Interviewer: The target is 7,8-dihydroneopterin aldolase from Alloprevotella: MIEIALHQLQFYAFHGCLPQERVVGGDYTVDVHLILPDATTAIEEDDLNGTVNYAGVYEVVREEMEKPSNLLEHVCGRINRRLLTTFPLISAVTLTLTKVNPPIGAACLGASVTITTKREEV

The starting antibody Fv, numbered sequentially along its heavy (H:) and light (L:) chains, with target residues left unprefixed, is: VH: DVHLQESGPGLVKPSQSLSLTCYVTGYSSDDLYYLTWIRQFPGNKLEWMGYIDYEGDTLYNPSLKNRISITRDTSKNQFFLKLNSVTAEDTASYYCAALIRQGSKPMGYWGQGTTLTVSS VL: QIVLTQSPAIMSASPGEKVTLTCSASSTVSTNYLYWYQQKPGSSPKLWIYSASRLASGVPARFSGSGSGTSYSLTISSLEAEDGASYFCHQFSDDTSTFGGGTKLEIK

Modelled complex:
């Protein structure tokens, strides 16, 4: 079993319900954790077909982050579904999407949503 | 090519209502925006009055909440400010200003402003 | 309601000098919704900086913005005569929006 992670991918995006969030945008980070249950080919044979290309994972995340949504949960759901359908080796995706310095009227470094999606759920 | 222009009566008597229109051209009805009414008092202090956004949702400055109304007619690209029960303290230059997302960037536009005097 | 304080109210500087204007908030504002406006006499304000540090379209590269939390600044790296204006900070971090009192920058 392999766990693959991309840490703190940085984006500027337009998610949220408030007009300034949709019109002006804001800063976001994404943490991706992937579970690959069969690690044998990658570990023992140094075969690229036994793992997942990190650049391809980034591209899926980037493309979905460019599509504004009201809810961070909705964005996470789209990303997780696309990762599972695009990369057959993945059995589960855990994604944390953070809105940096959210406009909540208080000192807050970030508000985040974490969603785990398993292959059987897609 | 977005342009905003305010229009109003110039002079209003105390206790009456002030009504202003903002005429907007050069934006698509599909653009995401929020249009804000802002006034500038003698002495140059700026006060945010409230906004209306692309969904028609409004939010008002609490100090004005009982007196202010912001509305729109999207078929005519017109936005309206009404301020009830005016006093001499409402004498100011009134601006409409919009932030409009064009592509992936916000673009800011301000009207030229219109001076409103409250006097007997 | 968040109060934005800009000091001093009037500042003088010569062409070529580095100028820093400050904006202090009474409580934390979201950096993405901290704005700066430039206003010349007889004209309406213009959006100058958004998201604390992002230059609006057409703004010269000598301008920059920085800050977070309760402390923000606008810097002009080498002042030009055309930069004489009043500069206002503005926040829209929650359900309300406020402007600072402004700093009038005079060119010597």
């Amino acid at each position: 079993m392999i766990e693959i992670a991309l840490h703190q991918l940085q984006f500027y995006a337009f998610h949220g319900c408030l007009p300034q969030e949709r019109v002006v945008g804001g800063d976001y980070t994404v943490d991706v954790h992937l579970i690959l249950p069969d690690a044998t080919t990658a570990i023992e044979e140094d075969d690229l077909n036994g793992t997942v290309n990190y650049a391809g994972v980034y591209e899926v995340v980037r493309e979905e982050m460019e599509k504004p949504s009201n809810l961070l949960e909705h964005v996470c759901g789209r990303i997780n579904r696309r990762l599972l359908t695009t990369f057959p080796l993945i059995s589960a995706v855990t994604l944390t999407l953070t809105k940096v310095n959210p406009p909540i009227g208080a000192a807050c470094l970030g508000a985040s949503v974490t969603i785990t999606t398993k292959r059987e759920e897609v | 090519d977005v342009h905003l222009q305010e229009s109003g009566p110039g002079l209003v008597k105390p206790s009456q209502s002030l009504s202003l229109t903002c005429y907007v051209t050069g934006y698509s009805s599909d653009d995401l925006y929020y249009l804000t009414w802002i006034r500038q008092f003698p002495g140059n202090k700026l006060e945010w009055m409230g906004y209306i956004d692309y969904e028609g949702d409004t939010l008002y400055n609490p100090s004005l909440k009982n007196r202010i109304s912001i509305t729109r007619d999207t078929s005519k690209n017109q936005f309206f400010l009404k301020l009830n029960s005016v006093t001499a303290e409402d004498t100011a230059s009134y601006y409409c200003a919009a932030l409009i997302r064009q592509g992936s960037k916000p673009m800011g536009y301000w009207g030229q402003g219109t001076t409103l005097t409250v006097s007997s | 309601q968040i109060v934005l304080t800009q000091s001093p109210a009037i500042m003088s500087a010569s062409p070529g000098e580095k100028v820093t204007l400050t904006c202090s908030a009474s409580s934390t504002v979201s950096t993405n919704y901290l704005y700066w406006y430039q206003q010349k006499p007889g004209s309406s304000p213009k959006l100058w900086i958004y998201s604390a540090s992002r230059l609006a379209s057409g703004v010269p590269a000598r301008f920059s913005g920085s800050g977070s939390g309760t402390s923000y600044s606008l810097t002009i790296s080498s002042l030009e005569a055309e930069d004489g204006a009043s500069y206002f900070c503005h926040q829209f971090s929650d359900d309300t929006s406020t402007f600072g009192g402004g700093t009038k920058l005079e060119i010597k």

Designer: Every structure and binding change here is a model's prediction, not a measurement.

Interviewer: Could H:Tyr33Phe + H:Tyr51Lys + H:Arg101Tyr + L:Arg54Tyr give the binder a tighter hold?

Designer: No, a far looser hold is predicted, with no reliable pose. Originally, H:Tyr33 grazes Val23, H:Tyr51 meets Pro19 and L:Arg54 lies against Tyr12. H:Arg101, in CDR-H3, rests on Phe14 and Val23 and hydrogen-bonds to Arg22's backbone. Any of these replacements could be responsible.

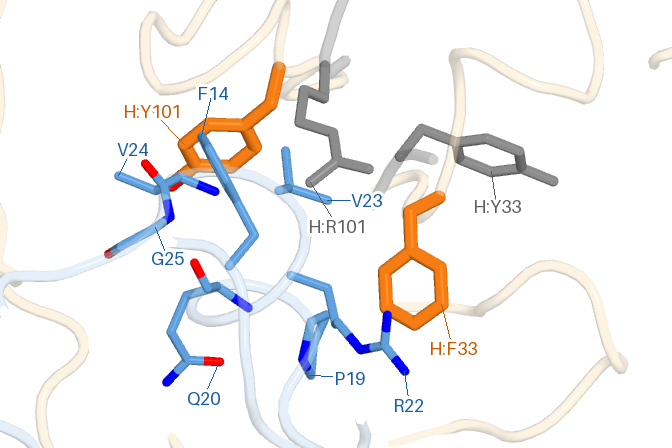
H:Arg101Tyr and H:Tyr33Phe are overlaid on the earlier pose near Phe14, Arg22 and Val23, with old side chains gray, new ones orange and target residues blue. In every panel, a dashed line is a polar contact in that particular model; the text follows the consensus of the predictions, so the two can differ.

Interviewer: Assume H:Tyr34Leu + H:Pro106Arg + L:Thr31His + L:Ser51Glu were introduced. Is binding predicted to drop?

Designer: Yes, steeply, and the pose shifts. H:Leu34 keeps Val23 but loses Pro19 and Gln20. L:Glu51 gives up serine's hydrogen bond to Tyr12 and approaches Asp27, a like charge. These costs may outweigh new hydrogen bonds from H:Arg106 to Tyr12 and Gly25, and from L:His31 and L:Glu51 to Asn101.

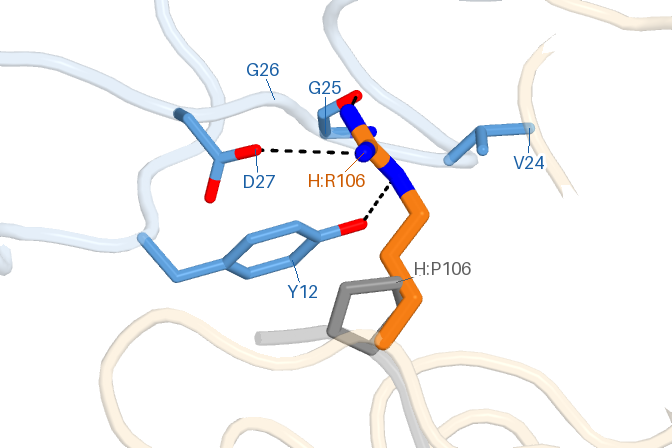
H:Pro106Arg appears near Tyr12, Val24 and Gly25, with the old binder overlaid on the new pose.

Interviewer: Is L:Ser30Ala + L:Asn32Glu deleterious to binding?

Designer: Yes, severely; the model cannot place this candidate with confidence. In CDR-L1, L:Ser30 normally hydrogen-bonds to Asn101's backbone, and L:Asn32 to Asp27. Alanine has no hydroxyl to offer, and glutamate could repel Asp27.

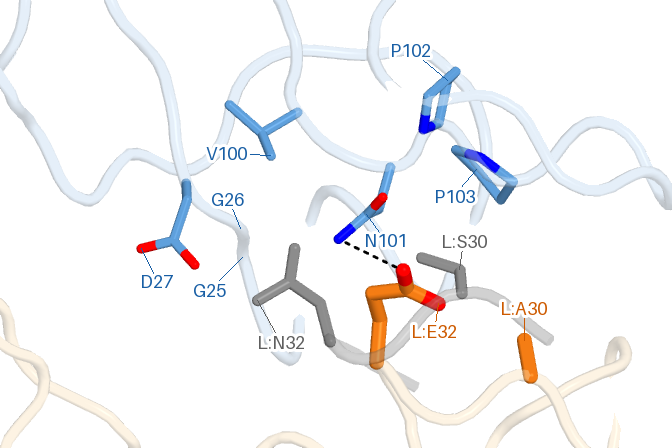
L:Asn32Glu and L:Ser30Ala are shown with Gly26, Asp27 and Asn101.

Interviewer: What happens to binding in the H:Tyr54Leu + H:Pro106Asn + L:Tyr33Arg + L:Ser51Asn variant?

Designer: It likely plummets, and no dependable pose emerges. The original L:Tyr33 spans Gln20, Glu21, Val24, Gly25 and Pro103, while H:Tyr54 meets Arg22, H:Pro106 covers Val24 and L:Ser51 bonds to Tyr12. Removing so many rings plausibly costs too much packing.

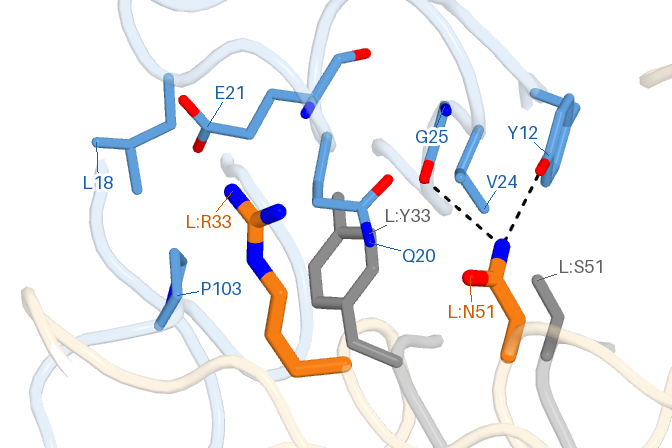
L:Tyr33Arg and L:Ser51Asn are shown with Tyr12, Gln20, Val24 and Pro103.

Interviewer: Classify the effect of H:Ser104Thr + L:Tyr33Thr on affinity: enhancing, neutral, or detrimental?

Designer: Strongly detrimental, as modelled. H:Thr104 brushes Phe14 just as serine does. But short L:Thr33 retains only Pro103 and loses the hydrogen bond to Gly25's backbone, making it the likelier cause. L:Phe92 also loses its backbone bond to Gln20.

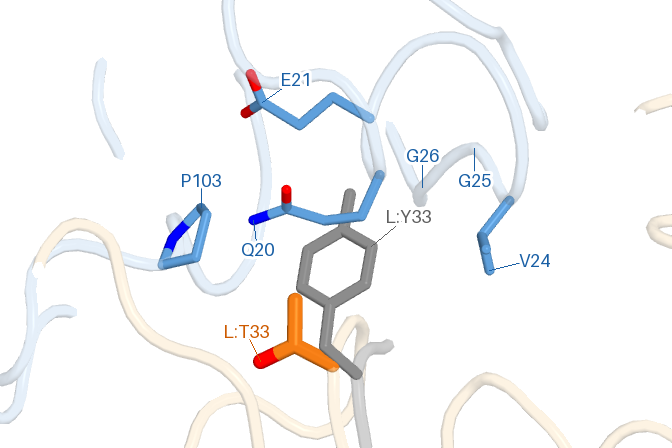
L:Tyr33Thr is shown with Gln20, Val24, Gly25 and Pro103.

Interviewer: Could H:Ser104Asn + L:Asp94Ser tighten the hold?

Designer: Yes, a tighter hold is predicted, and this becomes the working design. H:Asn104 still only brushes Phe14. In CDR-L3, aspartate's packing against Gly105 gives way to serine's glancing contacts with Gln20, Pro103 and Gly105. The contacts don't explain the gain.

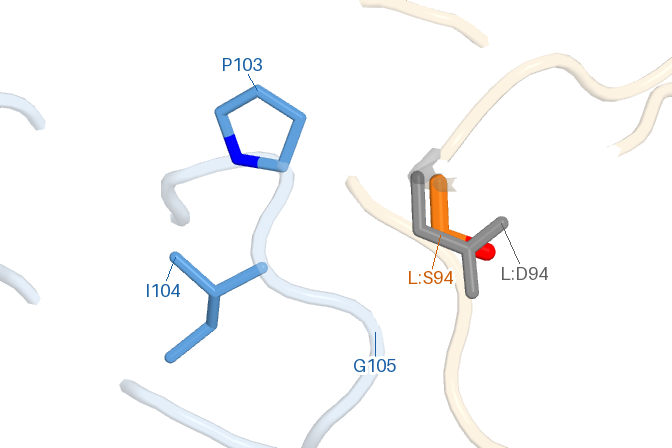
L:Asp94Ser is shown with Pro103, Ile104 and Gly105.

Interviewer: Assume H:Arg101His + H:Asn104Glu + L:Tyr33Phe + L:Ser93Arg were added. Is binding predicted to drop?

Designer: Yes, sharply. H:His101 preserves the packing on Phe14 and Val23, but H:Glu104 brings negative charge near Glu66. L:Phe33, lacking the hydroxyl, loses the Gly25 bond and keeps only Gln20 and Pro103. L:Arg93 finds no lasting partner. Repulsion and lost contacts may both contribute.

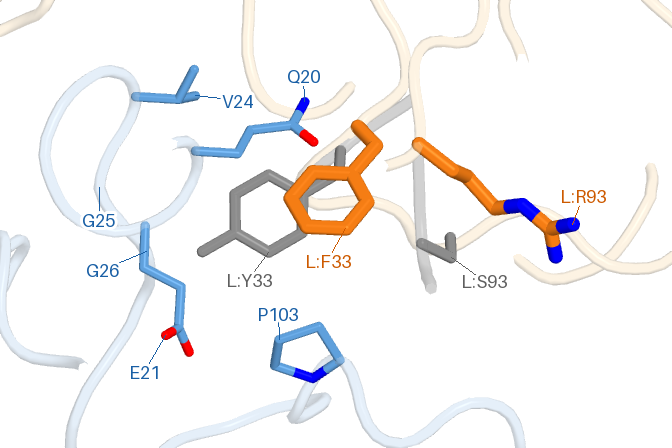
L:Tyr33Phe and L:Ser93Arg are shown with Gln20, Gly25 and Pro103.

Interviewer: Is H:Tyr33Ser + L:Tyr35Lys + L:Tyr50Asn + L:Phe92Ser deleterious?

Designer: Yes, heavily so in the prediction, which leaves the pose uncertain. In the working design, L:Tyr35 sits against Val24 and L:Phe92 against Gln20, while H:Tyr33 and framework L:Tyr50 touch the target lightly. Polar replacements probably suit the greasy Val23 and Val24 poorly.

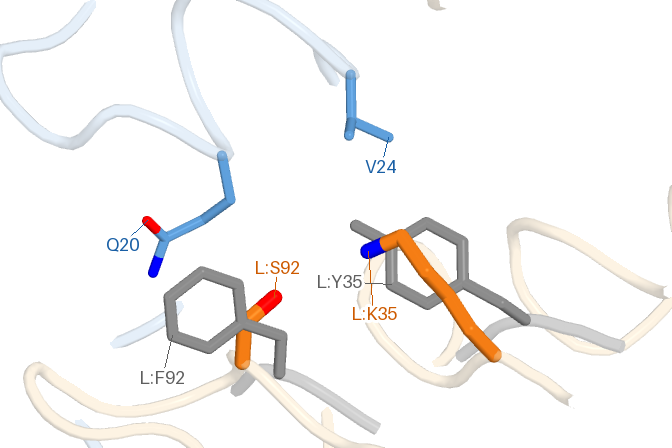
L:Phe92Ser and L:Tyr35Lys are shown with Gln20 and Val24.

Interviewer: What happens to binding with H:Asp31Glu + H:Tyr34Phe + L:Ser30Asn + L:Arg54His?

Designer: It likely goes up, and this candidate becomes the working design. H:Phe34 keeps Pro19, Gln20 and Val23, L:Asn30 keeps the bond to Asn101's backbone, and position H:31 still makes no stable contact. L:His54 stays on Tyr12, exchanging a salt bridge with Asp27 for a hydrogen bond. Elsewhere, H:Leu32 gains Arg22, H:Tyr54 moves from Arg22 to Val23, and H:Arg101 reaches Pro68, though H:Tyr51 and L:Thr28 lose contacts. That repacking may explain the gain, but no single mutation can be credited.

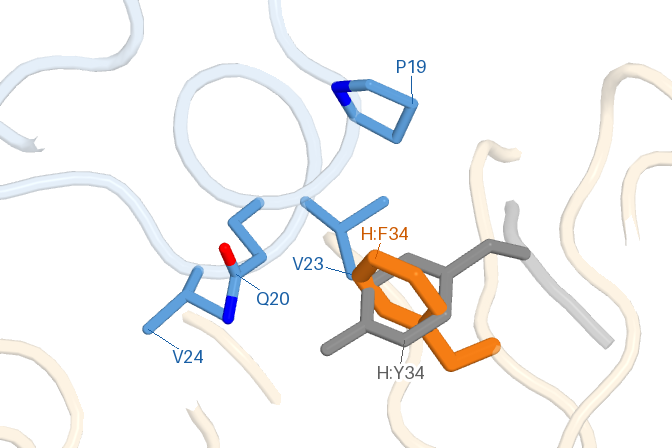
H:Tyr34Phe is shown with Pro19, Gln20, Val23 and Val24.

Interviewer: Is H:Leu32Phe + H:Arg101Trp enhancing, neutral, or detrimental?

Designer: Very detrimental, by prediction, with no trustworthy pose. Leucine fits against Arg22, and arginine's flexible chain lies along Phe14, Val23 and Pro68. Bulky, rigid rings may not fit those spaces.

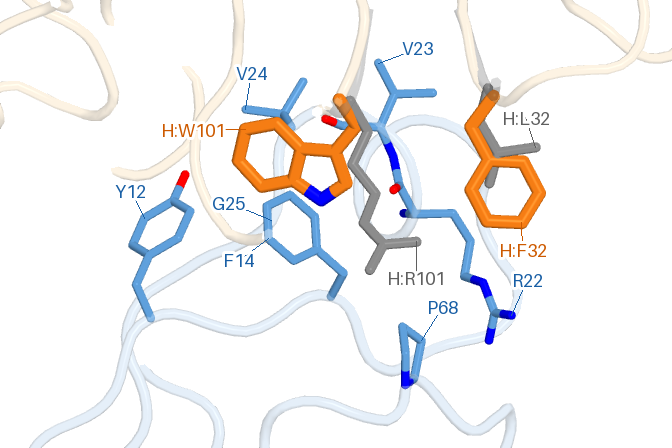
H:Arg101Trp and H:Leu32Phe are overlaid on the earlier pose near Phe14, Arg22, Val23 and Pro68.

Interviewer: Could H:Leu32Phe + H:Glu55Asp + H:Leu99Pro + H:Pro106Thr strengthen the grip?

Designer: No, a much weaker grip is expected, and the placement is again unresolved. Besides H:Leu32 on Arg22, this replaces H:Pro106, which now covers Tyr12, Phe14 and Val24. H:Glu55 only skims Pro19, and H:Leu99 the two valines, but removing one proline and adding another could reshape CDR-H3.

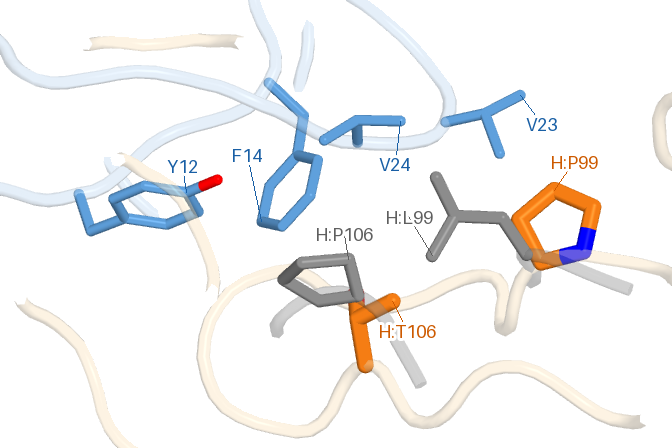
H:Pro106Thr and H:Leu99Pro are shown with Tyr12, Phe14, Val23 and Val24.

Interviewer: Suppose L:Tyr33Leu + L:Ser51Met + L:Phe92Leu + L:Ser94His were introduced. Is binding predicted to fall?

Designer: Yes, a long way. L:Leu33 keeps Gln20 but loses Val24. L:Met51 packs against Tyr12, Val24 and Gly26 at the expense of the Tyr12 hydrogen bond. L:Leu92 touches Gln20 without the backbone bond, and L:His94 has no consistent contact. Extra hydrophobic packing apparently fails to compensate.

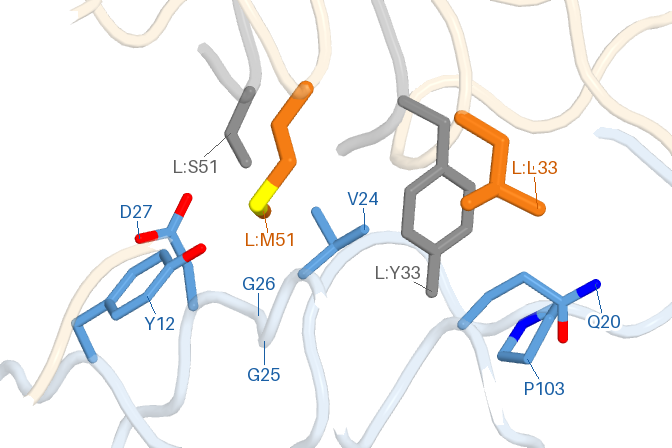
L:Ser51Met and L:Tyr33Leu are shown with Tyr12, Gln20, Val24 and Gly26.

Interviewer: Is L:Thr31Ser + L:Ser53Lys deleterious?

Designer: No, it is predicted to be about neutral, and it isn't carried forward. L:Ser31 turns a faint contact with Asn101 into a hydrogen bond, and L:Lys53 forms a salt bridge with Asp27 where serine had no regular partner. Such polar pairs may only repay the cost of displacing water.

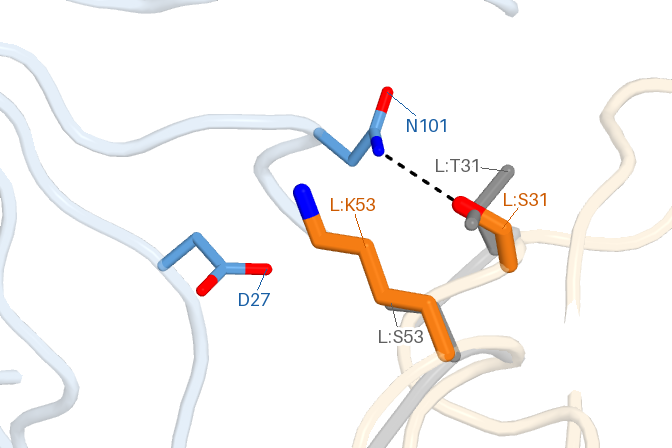
L:Thr31Ser and L:Ser53Lys are shown with Asp27 and Asn101.

Interviewer: What happens to binding with H:Tyr54Asp + H:Arg101Met?

Designer: It likely falls substantially. In CDR-H2, tyrosine's packing on Pro19 and Val23 shrinks to aspartate's slight touch on Val23. H:Met101 keeps Phe14 and Val23 but loses Pro68. A new salt bridge from H:Glu55 to Arg22 seems too little to offset this.

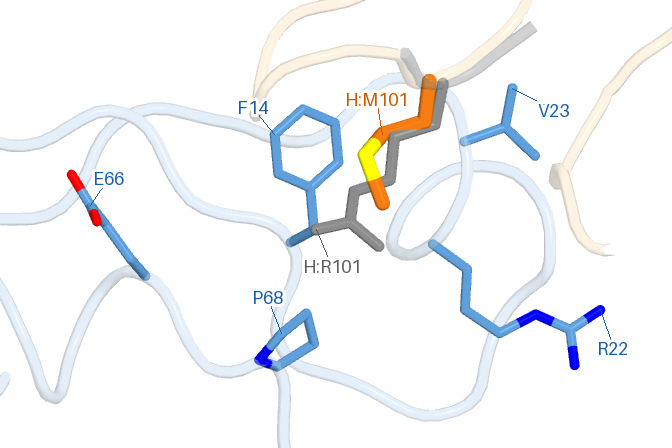
H:Arg101Met is shown with Phe14, Val23, Glu66 and Pro68.

Interviewer: How would you classify H:Phe34Tyr + L:Asn30Ser?

Designer: Detrimental in the model, though less drastically than the other losses. Both starting residues return and keep the same partners. Yet H:Leu32 loses Arg22, H:Tyr54 swaps Val23 for Arg22, and H:Arg101 loses Pro68, while H:Tyr51 regains Pro19. This suggests that H:Phe34, L:Asn30 or both support the better arrangement.

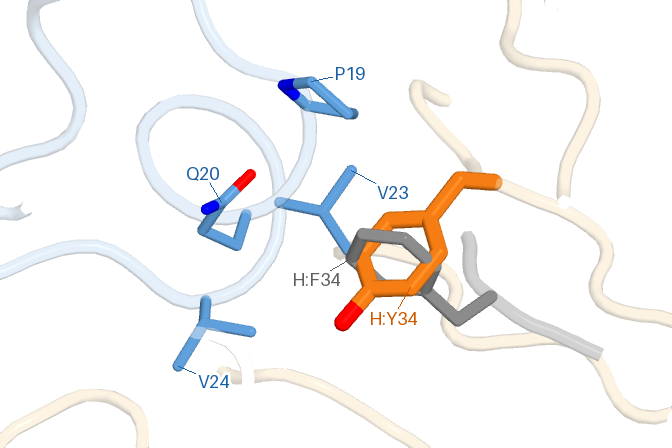
H:Phe34Tyr is shown with Pro19, Gln20, Val23 and Val24.

Interviewer: Which design comes out best?

Designer: The one carrying H:Asp31Glu + H:Tyr34Phe + H:Ser104Asn + L:Ser30Asn + L:Arg54His + L:Asp94Ser. It is predicted to bind far better than the start, with moderate confidence in its interface: VH: DVHLQESGPGLVKPSQSLSLTCYVTGYSSDELYFLTWIRQFPGNKLEWMGYIDYEGDTLYNPSLKNRISITRDTSKNQFFLKLNSVTAEDTASYYCAALIRQGNKPMGYWGQGTTLTVSS VL: QIVLTQSPAIMSASPGEKVTLTCSASSTVNTNYLYWYQQKPGSSPKLWIYSASHLASGVPARFSGSGSGTSYSLTISSLEAEDGASYFCHQFSSDTSTFGGGTKLEIK

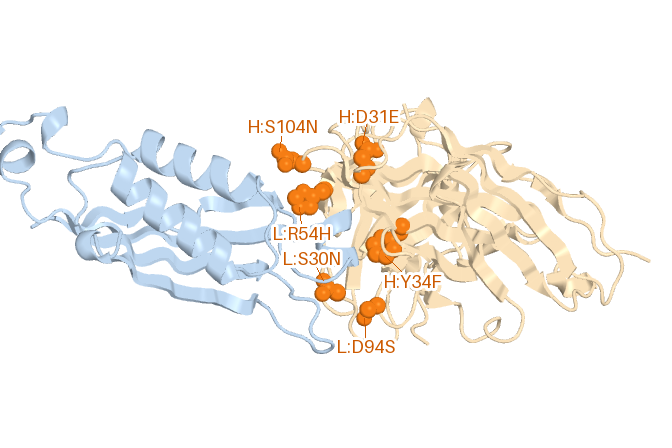
The final complex has the target in pale blue, the binder in pale orange and the mutated side chains as orange spheres.

Interviewer: What does this target want from a binder?

Designer: The predictions favor aromatic and nonpolar packing around the helical stretch from Pro19 to Val24, supplied by H:Leu32, H:Phe34, H:Tyr54, L:Tyr33 and L:Tyr35. They favor long, flexible H:Arg101 across Phe14, Val23 and Pro68, and compact H:Pro106 against Tyr12, Phe14 and Val24.

Around that core, they favor neutral hydrogen-bonding partners: L:Asn30 and L:Asn32 for the backbone at Val100 and Asn101, L:Ser51 for Tyr12, L:His54 for Asp27, and L:Phe92's backbone for Gln20.

They argue against putting acids near Asp27 or Glu66, or trading interface rings for small or charged side chains. Every candidate replacing L:Tyr33, H:Arg101, H:Pro106 or L:Ser51 fares far worse, although each carries other mutations too, so no position's importance is established in isolation.